Engineer: Let's start with the two sequences. The target is the FAD assembly factor SdhE from Rhodobacterales, a small protein that helps attach FAD to succinate dehydrogenase.
Target: MSGIPYDQLKETPGAHAGETPEHRVKRLAMRSMRRGIKEMDIILTRYADDHLEDMSADELDLYEALLGENDQDLYQWVSGQQDAPEALSELISRIANHMQSR
The starting design is an antibody Fv, heavy chain then light chain, with each chain numbered sequentially from 1.
Starting design: VH: QVQLQESGPGLVKPSETLSLTCTVSGYTIRRGDTWGWIRQPPGKGLEWIGSIFSSRIIDYNPSLKTRVTISVDTSKNQFSLKLSSVTAADTAVYYCARGEYLLSGVYLKLTPFFDIWGQGTMVTVSS VL: QSALTQPPSASGSPGQSVTISCTGTSSVDISGLAVSWYQQHPGKAPKLMIYEVSIRPSGVPDRFSGSKSGNTASLTVSGLQAEDEADYYCSSSVNSSYVVFGGGTKLTVL

In silico complex, binder last:
């Protein structure tokens, strides 16, 4: 893709360059299932199994950012023991609600 | 609605492998589900054997860990227990069960509870 | 030997209340953990009566209630009826992984 401004690509390092949407979904599914604490294994596996394939590119970007967070922080946010960062608050709410209404 | 039914031989000889299957009906086994095995020797209490999460992550009772295998067969909507090198001490009623969780925010850990149980199957270990 | 201690028996007359305790041992502290309770009639599978310390599943009568204070959980059966005669087990976990049951309490309705 000649012509794409270089600065628009620098936020996505070459490790993910050329990744298809299908490969991205599989990669994020794997990251959802392999967490550092069992609580987050359970919670994120359940959410990803039901939602990941239906996420838009923007939703996948936000979900990928969430997967980059520390697992103890994620659990405290999802369980409601601590407030989530504003940028993740609605997604954290959807994840928590999914655990109870699945 | 969701129903669990244990099946397998009721009599097993010492030193052989006990093999049981739990058939799930009214529900399709999903990634993210937890399935457990619990046993009860005659006249005694409940003993958790182990649980399997996501068809791959297995926790076993430490006292049985070296002899026990739990697996899931999603194509048959079943999960299974194998217990090797059995003795008379393994004589018990064996239950399969579905593990579930509530994300309440009140407790610091997710603690499973078993909301659906099979009716149990008696396995006698005898020569 | 159970990781959770229950009295081996409890009894009450019809219409009375009875409370069954479930106490963590030195190796299992339940003060920060959820607890569940199971009823088992002779020859039958266990039935979940209480989960998350105090929540009743649909279909369990409201005369069954649960609580926890410190390292001791309690199941209270009020308005005792003959069909409440059964074995009762508490349960919790260690490290979110290992499920433990109490030794069981035989409840007799006199």
How does it sit?

Analyst: Mostly on its heavy chain. Heavy L103 reaches a greasy patch formed by the target's I43, V78, A96 and M99, while heavy F53 and Y101 meet target I42. Charges ring that core: heavy R30 pairs with target D50, D33 with R102, D59 with K38 and E100 with R46. From the light chain, S96 hydrogen-bonds to target E39. Every structure and ranking here is computed, not measured, and may be wrong.

Engineer: The first candidate carries two substitutions, heavy R31→I and heavy L108→V. What do the old residues touch?

Analyst: R31 lies against target M33, and L108 only grazes Y75 and Q81. The candidate ranks worse, so the starting design remains the baseline. Neither new side chain settles into a trustworthy position, so the contacts don't explain the drop.

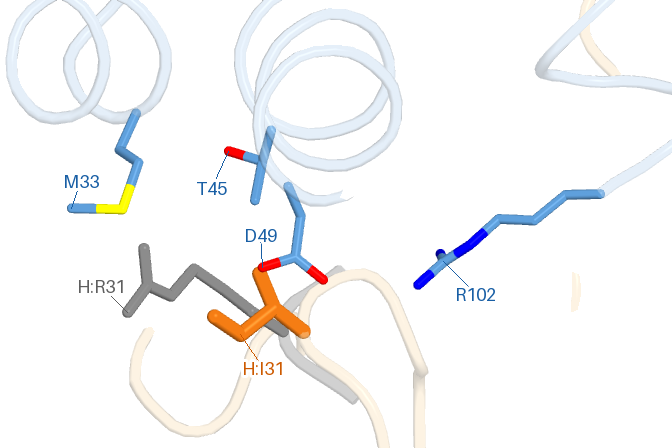
Heavy R31→I laid onto the earlier design's pose, with the old side chain gray, the new one orange and target M33, T45, D49 and R102 blue. Throughout, dashed lines are the polar contacts of just the one model drawn; only those that persist from model to model count as bonds in the text.

Engineer: Next is heavy Y101→F, which removes one hydroxyl from a residue packed on target I42.

Analyst: That ranks better and becomes the baseline. F101 still packs on I42, and heavy R56 now reaches target R34. I infer that a plain aromatic ring suits this greasy contact better than one with a polar hydroxyl.

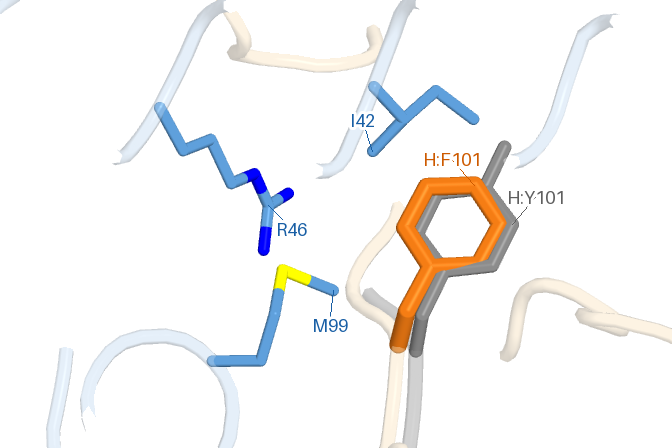
Heavy Y101→F, shown with target I42, R46 and M99.

Engineer: On that baseline, take heavy R31→Q with heavy F53→I. R31 touches target M33, and F53 touches I42.

Analyst: This pair ranks about level, and the baseline stays. I53 keeps the I42 contact, while Q31 offers a backbone hydrogen bond to target D49. The likely reason is that a greasy side chain survives at 53 and a polar one at 31.

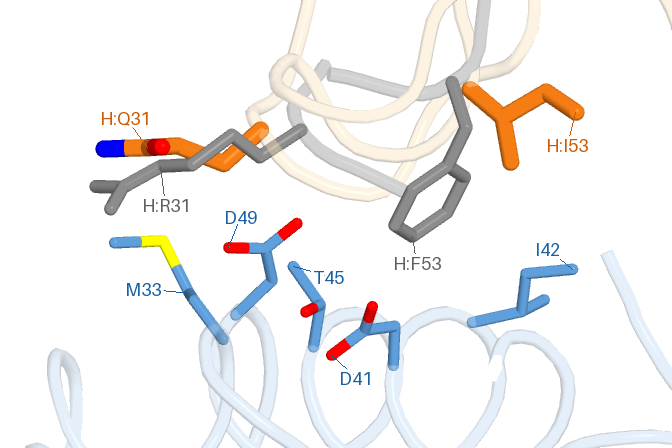
Heavy R31→Q and F53→I, shown with target M33, D41, I42, T45 and D49.

Engineer: What about heavy G105→L? The glycine shares a backbone-to-backbone hydrogen bond with target S79.

Analyst: It ranks far worse, and the baseline is unchanged. L105 merely brushes S79 and the hydrogen bond is gone, as is heavy L103's contact with target I43. Leucine's bulk probably prevents the close approach that glycine allows.

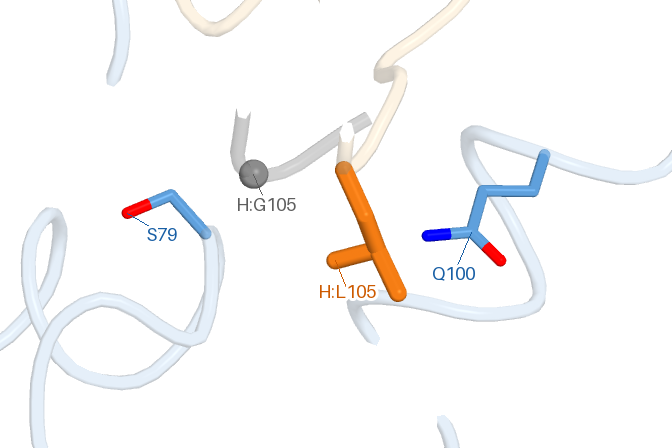
Heavy G105→L, shown with target S79 and Q100.

Engineer: Then heavy D33→G, which removes the acid paired with target R102.

Analyst: The candidate ranks worse and is set aside. G33 scarcely meets target R46, and two neighbors slip as well: R30 loses its salt bridge with D50, and R31 leaves M33. Losing a negative charge beside a positive arginine is the likely cost.

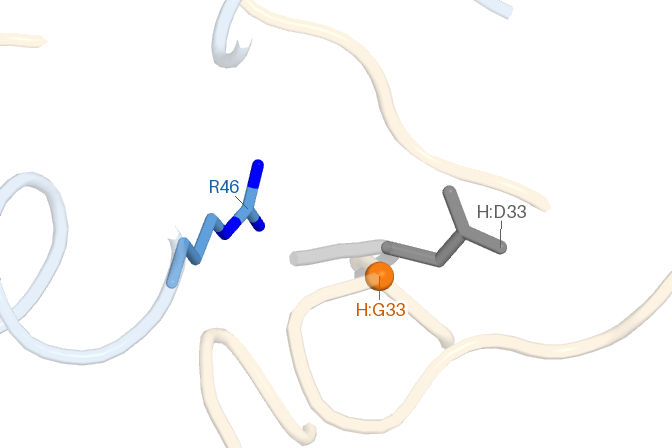
Heavy D33→G, with the old binder laid onto the new pose, shown with target R46.

Engineer: Heavy F101→M comes next. It swaps the ring on target I42 for a flexible, greasy chain.

Analyst: This one ranks worse, so F101 stays. M101 still packs on I42 and even gains a backbone hydrogen bond to target R46, but heavy L103 loses its contacts with I43 and A96. My inference is that greasiness alone doesn't replace the aromatic ring.

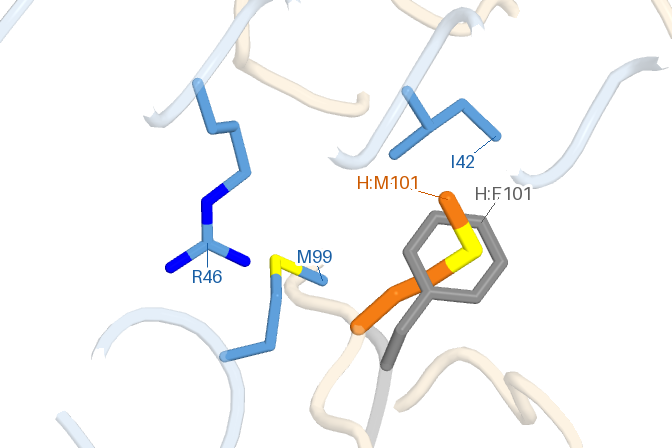
Heavy F101→M, shown with target I42, R46 and M99.

Engineer: Now heavy L102→V, a trim to a side chain that packs on target Q100.

Analyst: There is little to separate it from the baseline, which stays. V102 just skims Q100, and heavy L103 loses its contacts with I43 and S79. Perhaps the contact at 102 contributes little.

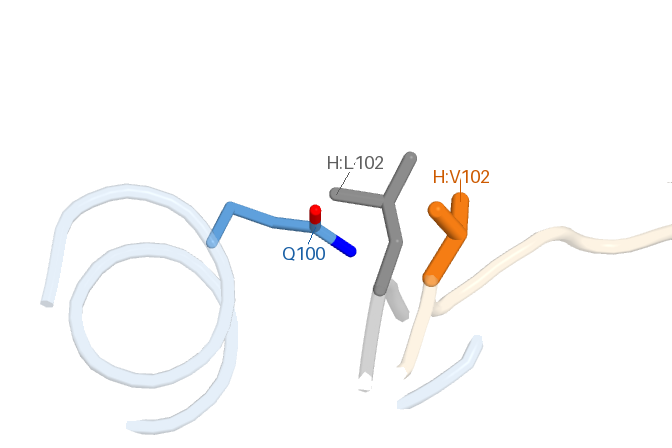
Heavy L102→V, shown with target Q100.

Engineer: The next candidate pairs heavy I57→H with heavy P112→L. I57 packs on target K38 and D41, while P112 has no steady contact with the target.

Analyst: Together they rank far better, and both carry forward in the new baseline. H57 keeps its packing and adds a hydrogen bond to D41. L112 still touches nothing steadily. A polar ring plausibly suits acidic D41 better than isoleucine does, but the two substitutions are never separated, so the credit is shared. Heavy D33's salt bridge with R102 also disappears here, so it isn't indispensable.

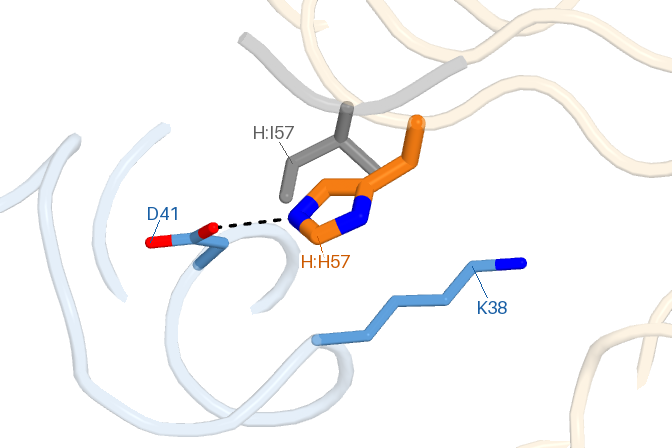
Heavy I57→H, shown with target K38 and D41.

Engineer: From there, heavy F53→G and heavy L102→E. F53 now covers target D41, I42 and T45, and L102 sits on Q100.

Analyst: That ranks far worse, leaving the baseline alone. G53 has no steady contact, whereas E102 still packs on Q100. Losing the whole side chain at 53 is the more visible damage, though the pair can't be untangled.

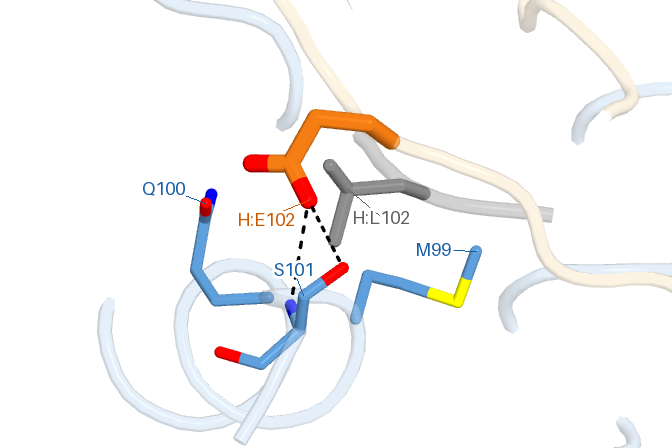
Heavy L102→E, shown with target M99, Q100 and S101.

Engineer: Heavy R31→V and heavy L110→V?

Analyst: In this baseline R31 packs on target M33 and D49 and forms a salt bridge with D49. L110 packs on E39, I42 and I43, with a backbone hydrogen bond to Y75. The double substitution ranks worse and isn't kept. V31 rests on T45 and D49 without the salt bridge. V110 keeps its backbone bond but loses I42. Lost charge at 31 and lost bulk at 110 are both plausible causes.

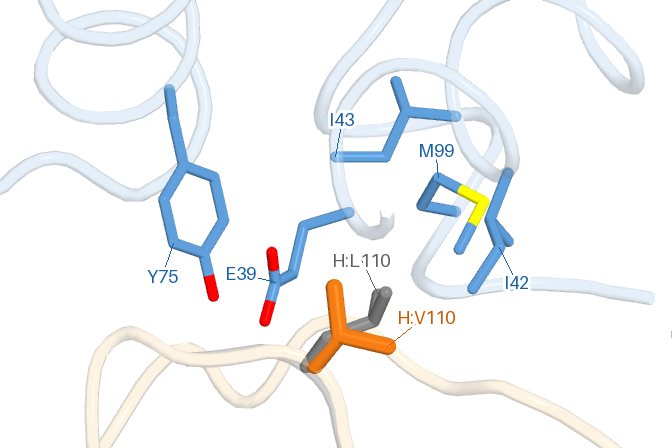
Heavy L110→V, shown with target E39, I42, I43, Y75 and M99.

Engineer: Heavy L102→V gets another look on this newer baseline, where L102 again packs on target Q100.

Analyst: The ranking hardly moves, so the baseline holds. V102 only grazes M99, and light S97 loses a hydrogen bond to K38. As before, the side chain at 102 seems to carry little weight.

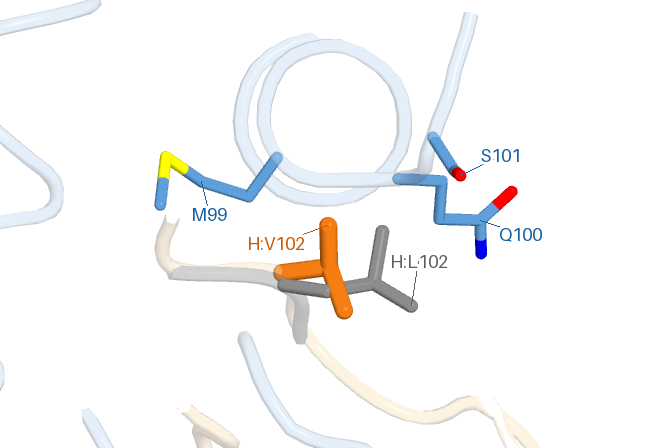
Heavy L102→V, shown with target M99, Q100 and S101.

Engineer: Next, heavy R56→H with heavy L103→V. R56's side chain hydrogen-bonds to the backbone of target M33 and pairs with D41. L103 packs on V78, S79, A96 and M99, and shares a backbone-to-backbone hydrogen bond with M99.

Analyst: The candidate falls far behind, and the baseline stands. H56 largely keeps its partners, with hydrogen bonds to M33's backbone and to D41. V103 loses A96, and its backbone bond shifts to Q100. A shorter side chain probably fills the greasy patch less well, but the pairing leaves the blame uncertain.

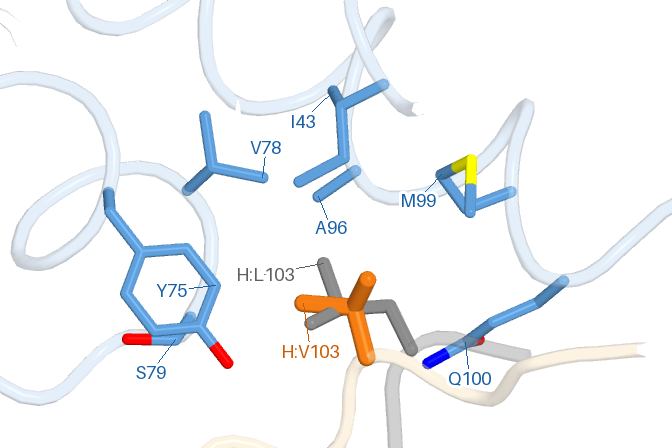
Heavy L103→V, shown with target I43, Y75, V78, S79, A96, M99 and Q100.

Engineer: And heavy G105→L, retried here, where the glycine only grazes target Q100?

Analyst: This time it ranks about the same, and the glycine stays. L105 packs on Q100, while light S97 loses its hydrogen bond to K38. In this pose G105 has no hydrogen bond with S79 to lose, which may be why the added bulk is tolerated.

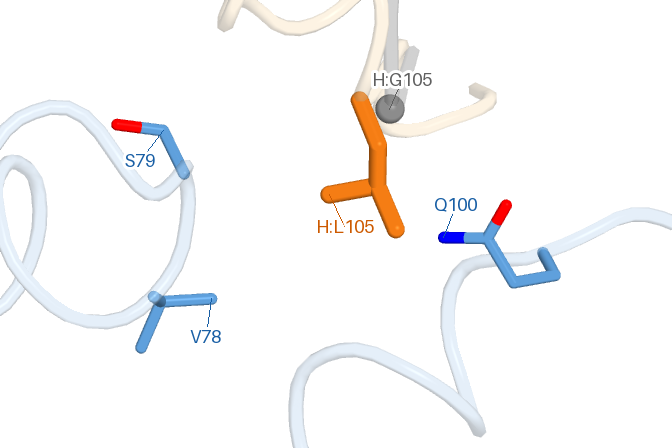
Heavy G105→L, shown with target V78, S79 and Q100.

Engineer: Heavy R31→S and heavy F53→L. R31 holds target M33 and D49, the latter by a salt bridge too, and F53 packs on D41, I42 and T45.

Analyst: They rank level with the baseline, which is retained. S31 barely reaches its old neighbors, and L53 keeps only I42. Heavy R30 now packs on D49, and heavy G32 offers it a backbone hydrogen bond, which may compensate.

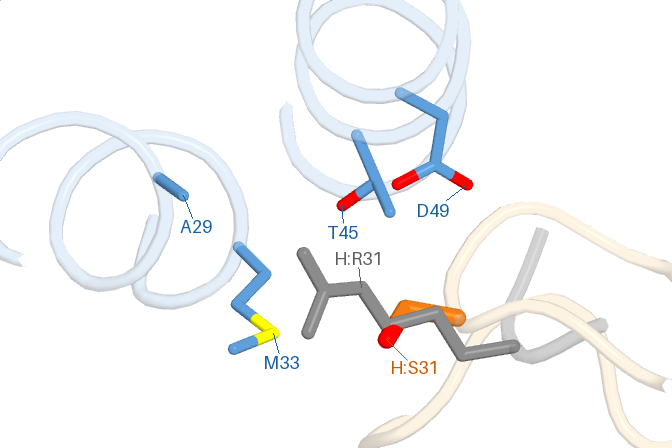
Heavy R31→S, shown with target A29, M33, T45 and D49.

Engineer: What happens with heavy L103→K, which puts a charge where leucine packs on target V78, S79, A96 and M99?

Analyst: It ranks far worse, and L103 remains. K103 keeps the backbone bond with M99 and packs on M99 and Q100, but loses V78, S79 and A96. A charged side chain is likely a poor match for that greasy patch.

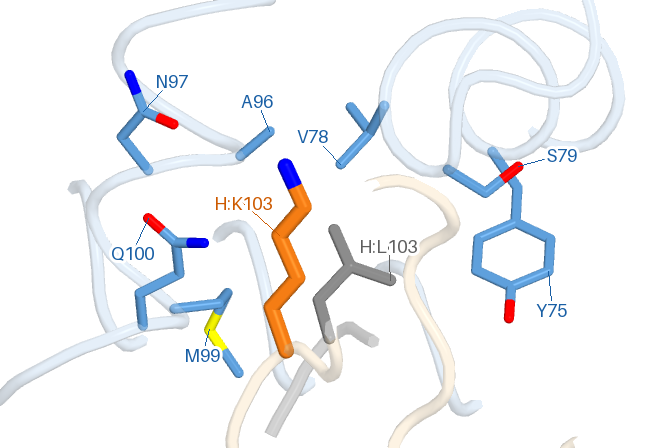
Heavy L103→K, shown with target Y75, V78, S79, A96, N97, M99 and Q100.

Engineer: Heavy E100→W gives up salt bridges with target R46 and R102.

Analyst: Even so, it ranks better and is the new baseline. W100 packs on both arginines, and heavy F113 and D115 now pack on R102 too. I infer that a broad aromatic surface against the arginines more than repays the lost charge pairing.

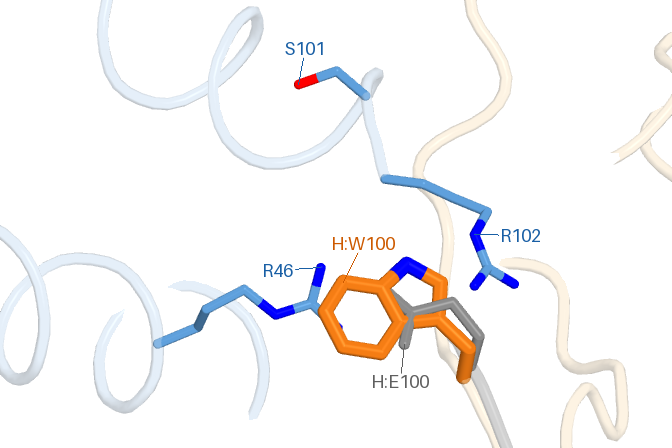
Heavy E100→W, shown with target R46, S101 and R102.

Engineer: Then heavy R56→E with heavy W100→E. R56 pairs with target D41 and its side chain hydrogen-bonds to R35's backbone, while W100 packs on R46 and R102.

Analyst: That ranks worse, so both old residues stay. E56 finds no steady partner, and E100 regains a salt bridge with R102 but loses R46. An acid at 56 probably suits acidic D41 poorly, though the loss of tryptophan may contribute as much.

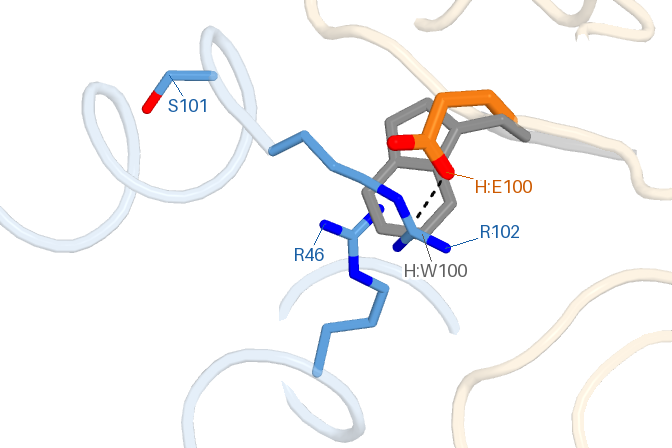
Heavy W100→E, shown with target R46, S101 and R102.

Engineer: Heavy F101→L? F101 packs on target I42 and has a backbone hydrogen bond to R46.

Analyst: It ranks far worse, and F101 is kept. L101 packs on I42 and M99, but the bond to R46 goes, and so does W100's contact with R46. As with methionine, a greasy chain without the ring seems insufficient.

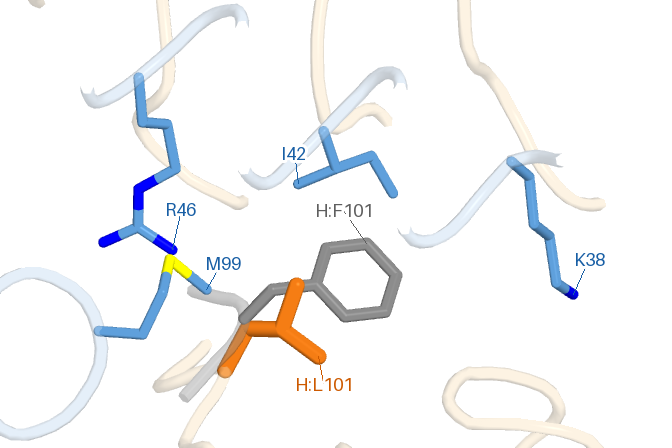
Heavy F101→L, shown with target K38, I42, R46 and M99.

Engineer: So which design stands at the end?

Analyst: The baseline carrying heavy Y101→F, I57→H, P112→L and E100→W. It ranks far better than the starting design.
Final design: VH: QVQLQESGPGLVKPSETLSLTCTVSGYTIRRGDTWGWIRQPPGKGLEWIGSIFSSRHIDYNPSLKTRVTISVDTSKNQFSLKLSSVTAADTAVYYCARGWFLLSGVYLKLTLFFDIWGQGTMVTVSS VL: QSALTQPPSASGSPGQSVTISCTGTSSVDISGLAVSWYQQHPGKAPKLMIYEVSIRPSGVPDRFSGSKSGNTASLTVSGLQAEDEADYYCSSSVNSSYVVFGGGTKLTVL

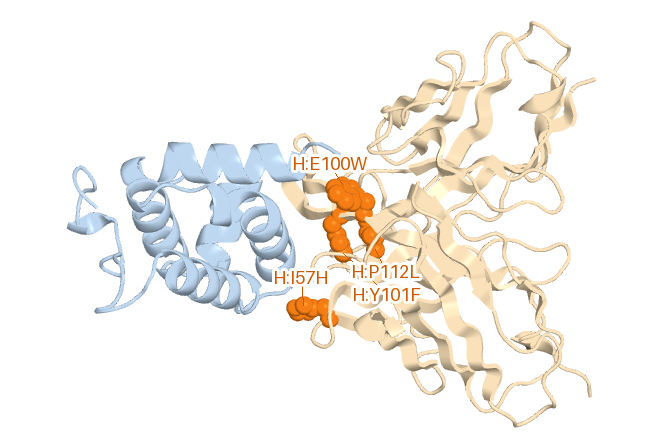
The whole final complex, with the target pale blue, the binder pale orange and the side chains that differ from the start as orange spheres.

Engineer: What does this target want from a binder?

Analyst: The predictions favor a greasy, aromatic center with charge around it. At heavy 101, facing target I42, they want phenylalanine: tyrosine, methionine and leucine all rank lower. Heavy 103 wants leucine in the patch around V78, A96 and M99. Lysine there is clearly disfavored, and valine is suspect, though tested only alongside R56→H.

At heavy 100, tryptophan against R46 and R102 outranks glutamate. Heavy 53 appears to need a greasy side chain: isoleucine and leucine hold level in pairs, while glycine appears in a poor one.

Around the rim, histidine at 57 and arginine at 56 both suit acidic D41, though neither is tested alone. Heavy 31 seems to tolerate polar residues better than isoleucine or valine, again only in pairs. An acid at 33 helps in an early baseline, but its salt bridge is absent later.

Heavy 102 accepts valine, so it offers little leverage. Heavy 105 depends on the pose: avoid bulk when its backbone bonds to S79.